# A nanobody against a DUF2283 protein

The target was a DUF2283 domain-containing protein from Methanobacteriaceae.

Target sequence: MKNQFQLRKDYDLESDVLWLSIEDDYNYRESIGIGNVILDFDENCIPVAVEILDASKVLNLSKDSLKKDFNVKMDIYVDEDLIAIHAQFAFPNKKQIPVEKDFKTVNDINIPSREVGMVIGEF

Starting nanobody, numbered sequentially along the chain: QVQLVESGGGLVQVGGSLRLSCVVSGSVSSSNRMGWYRQAPGKRREMVADIDSDGSTIYAGSVKGRFTISRDNAKKTSYLQMNNVKPEDTGVYYCRLVTGKVYWGQGTQVTVSS

The structures here were modeled rather than measured, so please take every effect on binding as a prediction.

## CDR2 and CDR3

In terms of binding the target, our first trial, Y59→S in the binder's CDR2, presumably left it on par with the reference, the best design so far. Tyrosine only grazed the target's loop residues E14 and S15, and serine did the same. The ring seemed to contribute little, and we stayed with the starting design.

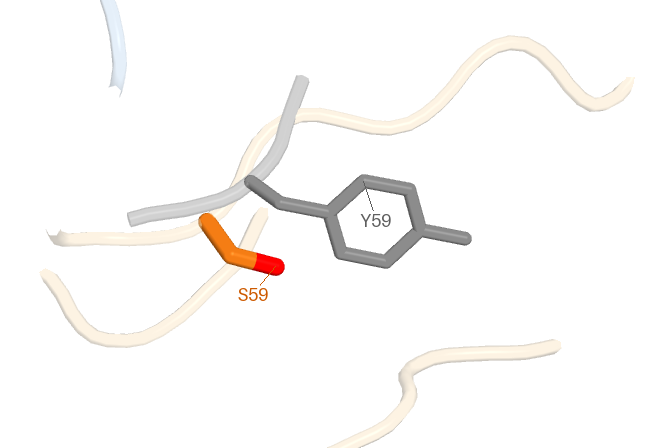
Y59→S, with no target residue near enough to draw; close-ups show the old side chain in gray, the new in orange and target residues in blue. The close-ups each come from a single predicted structure, whose polar contacts are dashed; the discussion ignores those that don't recur across predictions.

As for I58→V, R96→Y and V102→L together, the binder was predicted to hold the target more loosely. In the reference, I58 of CDR2 rested on the target's S15. In CDR3, R96 lay against the target's I38 and formed a salt bridge with its E51, while V102 sat on its S31 and I32. The variant had no reliable placement, and we could not single out one replacement as the cause.

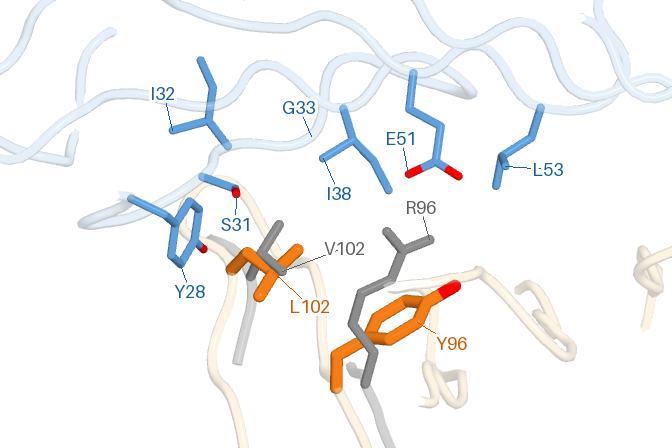
V102→L and R96→Y, with target residues including S31, I32, I38 and E51.

The complex with the R96→W variant was predicted to be less tight than the reference. This trial tested position 96 alone, and the binding arrangement again became uncertain. Tryptophan offers plenty of surface for a hydrophobic neighbor like the target's I38, but no positive charge for E51.

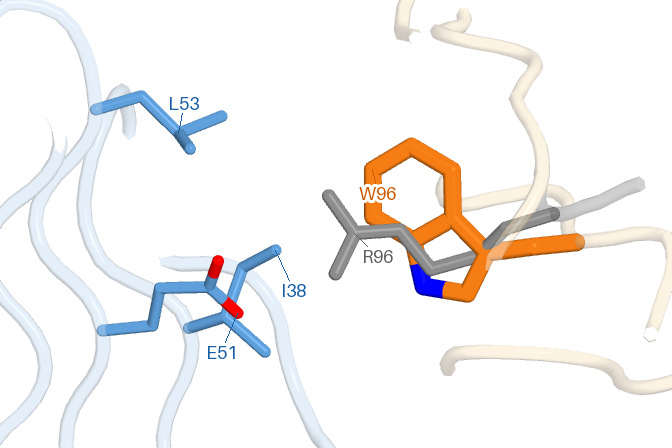
R96→W, with the target's I38, E51 and L53.

For binding, R96→H presumably made the binder far inferior to the reference. No dependable pose emerged. Histidine is shorter than arginine and mostly neutral, so it probably could not reproduce the pairing with the target's E51.

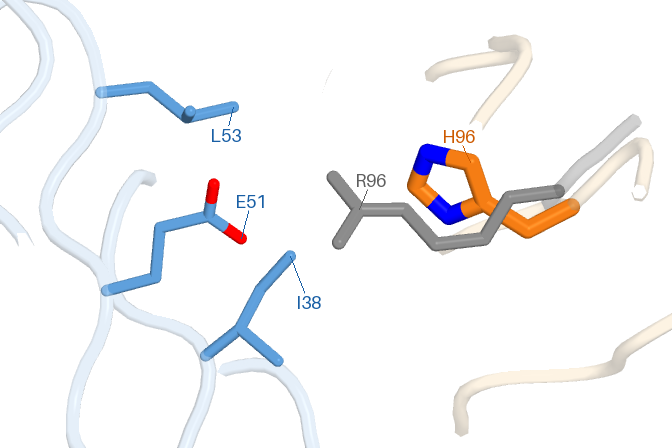
R96→H beside the target's I38, E51 and L53.

With D54→E in the binder's CDR2, the prediction was tighter binding. Neither aspartate nor the slightly longer glutamate kept a steady contact with the target, so their contacts did not explain the gain. We carried E54 forward in a new reference.

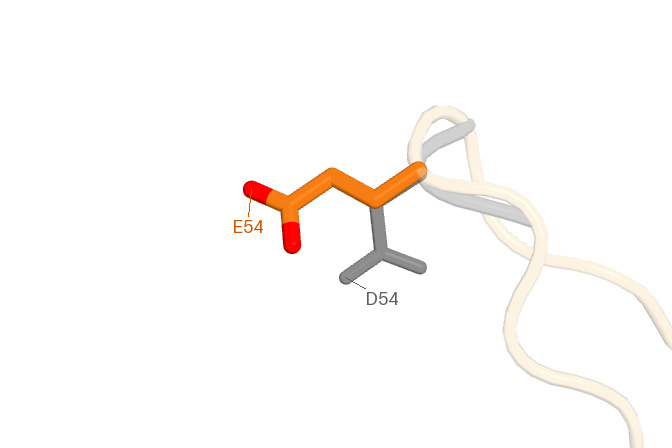
The binder's D54→E, with no target residue near enough to draw.

The complex carrying I58→L, Y59→W and R96→G was computed to bind less tightly than that reference. The binder's I58 had been touching both S15 and D54 of the target, with Y59 skimming the loop at E14 and S15. The variant could not be placed with confidence. Glycine removed the side chain that had reached the target's I38 and E51, though the CDR2 replacements may also have mattered.

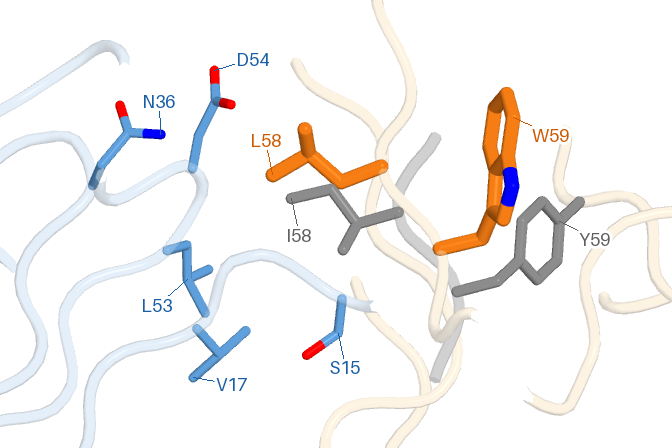
I58→L and Y59→W, with target residues including S15, V17 and D54.

Taken together, I58→M, R96→I and G100→N presumably made a far poorer binder than the reference. Besides altering the contacts at 58 and 96, this trial changed a CDR3 glycine whose backbone hydrogen-bonded to that of the target's G33. Glycine can adopt conformations that strain other residues, so asparagine might have disturbed that pairing. With no trustworthy pose and simultaneous replacements, this remained a guess.

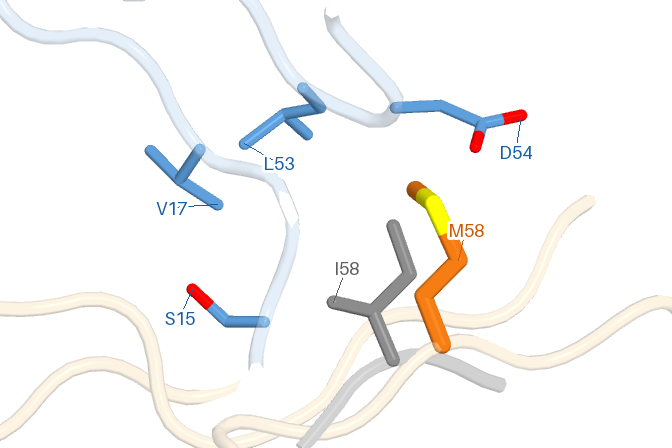
I58→M, with the target's S15, V17, L53 and D54.

As for Y59→H, the binder was predicted to grip the target more tightly. Histidine brushed the target's E14 and S15 much as tyrosine had, but the binder's framework residue K64 gained a salt bridge with E14. Since serine had made little difference, simply removing tyrosine was probably not enough; histidine may have subtly repositioned this edge of the interface. H59 joined E54 in the reference.

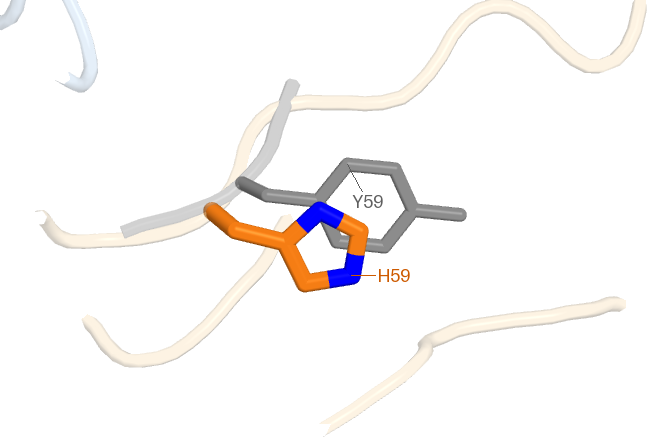
Y59→H, with no target residue close enough to appear.

The complex with I58→Q, R96→Y and G100→Y was expected to be much less tight than the reference. These positions had supplied the contact with the target's S15, the contacts with I38 and E51, and the backbone bond to G33. No convincing arrangement replaced them, and their separate effects stayed unknown.

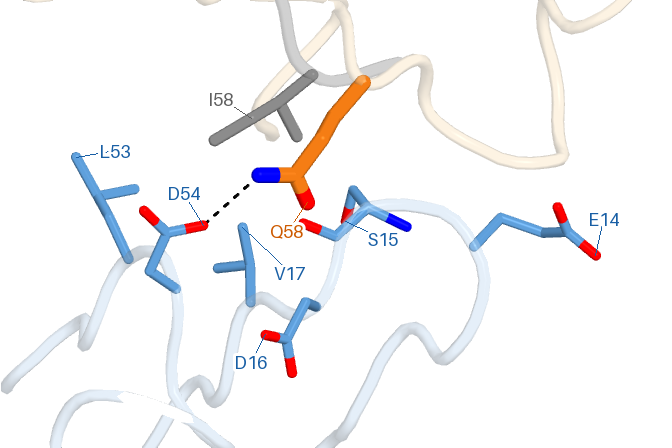
I58→Q, with target residues including E14, S15, V17 and D54.

In binding terms, R96→F presumably left the binder far below the reference, and its pose was unresolved. Phenylalanine can neither form a salt bridge nor donate a side-chain hydrogen bond to the target's E51. Together with tryptophan and histidine, it suggested that a ring was a poor substitute for the long, charged arginine in this setting.

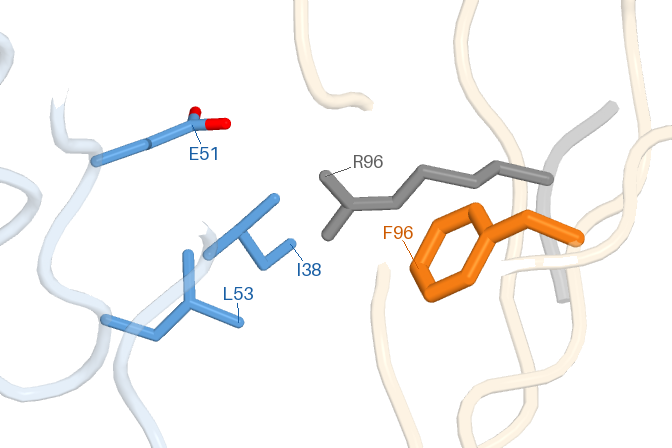
R96→F near the target's I38, E51 and L53.

With I58→F, H59→Y and G100→L, the binder was predicted to hold on far more loosely. This trial undid the histidine gain beside the target's E14 and S15, put a ring where isoleucine had met S15, and enlarged the residue paired with G33. Any of these could have contributed, and the variant had no settled position on the target.

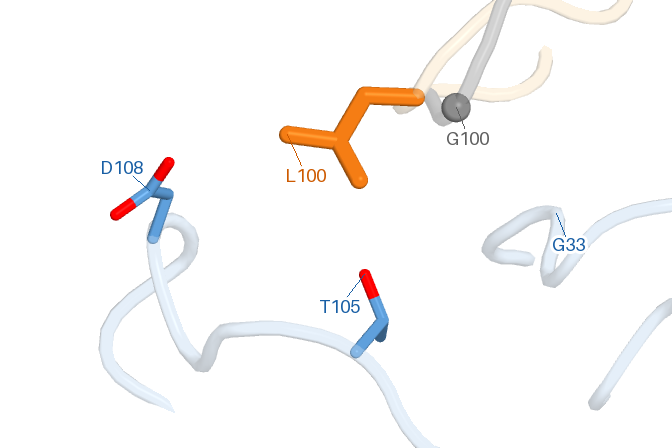
G100→L, with the target's G33, T105 and D108.

## The strand at S31 and I32, and the loop at S15

The complex with the V102→D variant was predicted to be far weaker than the reference. Valine had nestled against the target's strand at S31 and I32, whereas the variant found no reliable fit. Aspartate probably suited this snug, partly hydrophobic spot poorly, since burying a charge is costly.

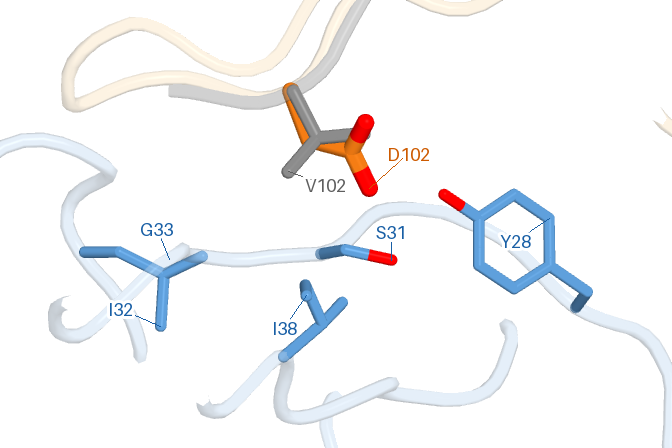
V102→D, laid onto the earlier design's pose, with target residues including S31, I32 and I38.

For binding the target, I58→F alone presumably made the binder far inferior to the reference. Isoleucine's contact with the target's S15 gave way to an uncertain pose, perhaps because a broad, rigid ring fitted badly against that loop. This replacement was thus enough for a large predicted loss without the H59→Y and G100→L that had accompanied it earlier.

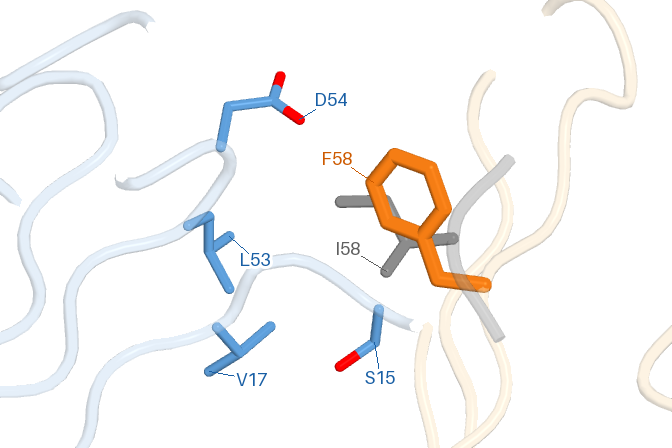
I58→F, with the target's S15, V17, L53 and D54.

As for V102→I, the binder was computed to bind far more loosely. Isoleucine kept valine's branching and hydrophobicity and added just one carbon, yet the model could no longer place the binder securely. Hydrophobicity alone was apparently not enough at the target's S31 and I32; the space may have been closely matched to valine.

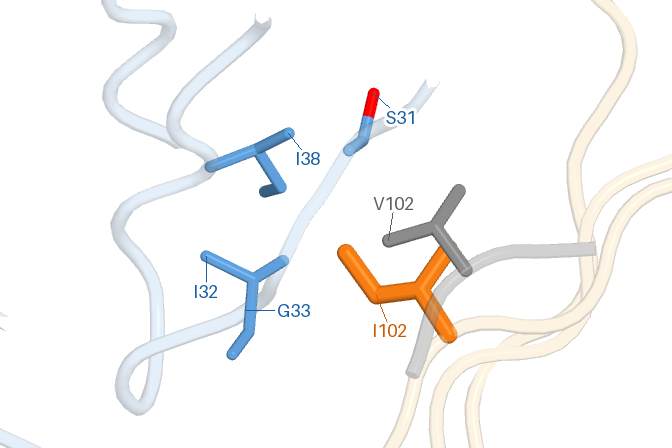
V102→I, with the target's S31, I32, G33 and I38.

The complex with V102→R was also predicted to bind much less tightly than the reference, again without a credible pose. Arginine brought length and charge to the site on the target's S31 and I32. Both charges and a slightly larger hydrophobe had now fared badly there, which pointed to a need for a small, nonpolar side chain.

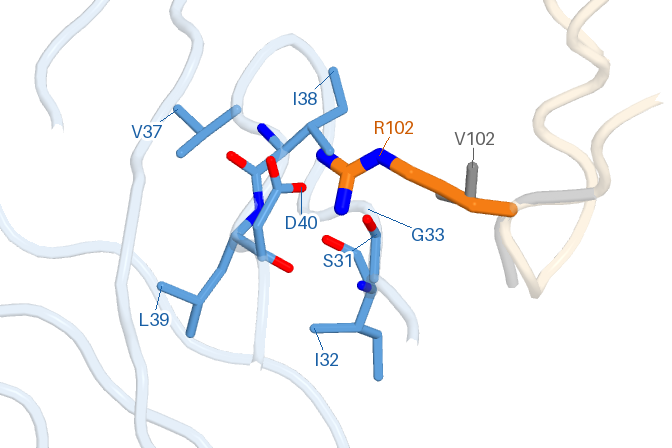
V102→R, laid onto the earlier design's pose, with target residues including S31, I32, I38 and D40.

## Around the target's L53 and D54

In terms of binding, the combination of S31→D, I58→K and V98→L presumably made the binder far superior to the reference. Lysine at 58 kept the contact with the target's S15 and added a salt bridge to its D54, as suits a flexible chain with a positive tip. In CDR3, V98 had only grazed the target's G33, while leucine also lightly reached G35, N36, I38 and L53. The binder's position 31, in CDR1, made no steady contact before or after.

Other contacts shifted as well. The binder's R33 gained a salt bridge with the target's D54, and its R45 settled against the target's Y28 and paired with D40. Meanwhile R96 lost its contacts with I38 and E51, and G100 lost its backbone bond to G33, so those interactions were apparently not indispensable. No replacement could be credited alone, and all three entered the reference.

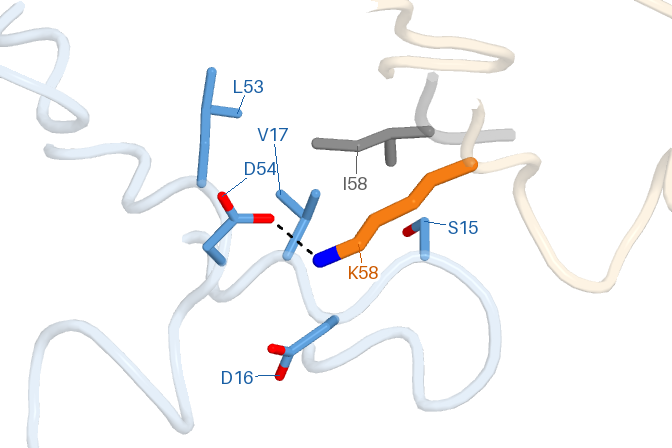
I58→K, with target residues including S15, V17 and D54.

With D50→G in the binder's CDR2, the prediction was looser binding. Aspartate had lightly touched the target's L53, and glycine made no steady contact. The binder's R96 regained I38 and E51 and its M47 met the target's S15, but its W104 lost a hydrogen bond to the target's S31. Restoring the R96 salt bridge therefore did not guarantee a better design. Aspartate may have helped hold its neighbors in place, and we kept it.

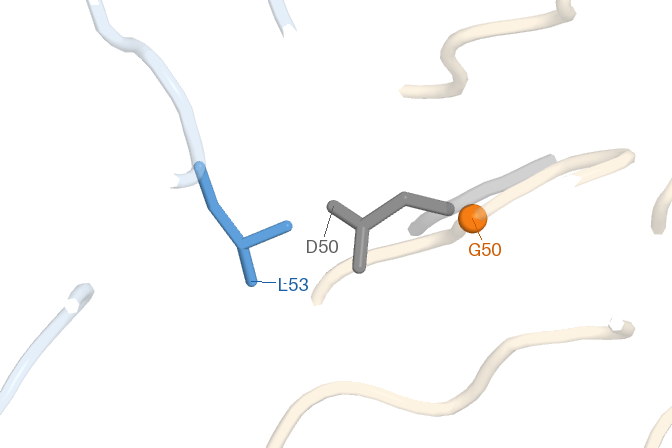
D50→G beside the target's L53.

## What the target wants from a binder

The best design overall carried S31→D, D54→E, I58→K, Y59→H and V98→L. It had a confidently modeled interface and was predicted to bind far better than the start.

Final sequence: QVQLVESGGGLVQVGGSLRLSCVVSGSVSSDNRMGWYRQAPGKRREMVADIDSEGSTKHAGSVKGRFTISRDNAKKTSYLQMNNVKPEDTGVYYCRLLTGKVYWGQGTQVTVSS

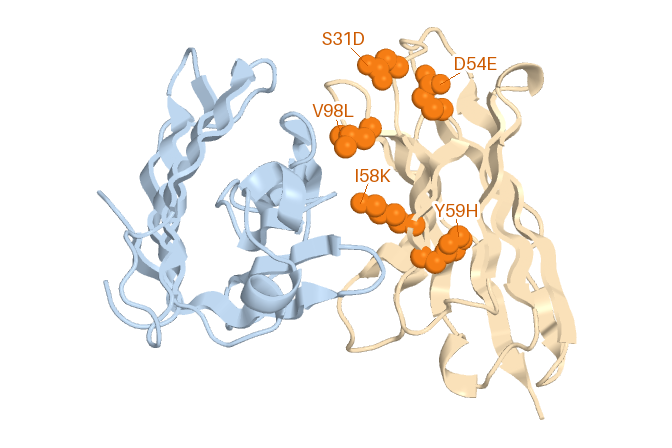
The final complex, with the target in pale blue, the binder in pale orange and the side chains that differ from the start as orange spheres.

The predictions favored positive side chains facing the target's acidic residues: the binder's R33 and K58 at D54, R44 at D10, R45 at D40 and K64 at E14. These residues also provided packing, with R33 on L53, K58 on S15, R44 on W19 and R45 on Y28.

The framework carried much of the remaining interface, although its residues were never varied. The binder's Y37 hydrogen-bonded to the target's E51, W104 to Y28 and S31, and the backbone of G61 to D12, while M47 covered V17. In CDR2, histidine was favored at 59, where its backbone paired with that of the target's S15.

The predictions also favored a compact valine at 102 against the target's S31 and I32, aspartate over glycine at 50 and, for unclear reasons, glutamate at 54. Arginine remained the choice at 96, even though its salt bridge was absent from the final model. They argued against rings at 96, phenylalanine at 58, and charge or extra bulk at 102. Glycine at 100 was the cautious choice, since it was only ever replaced alongside other residues.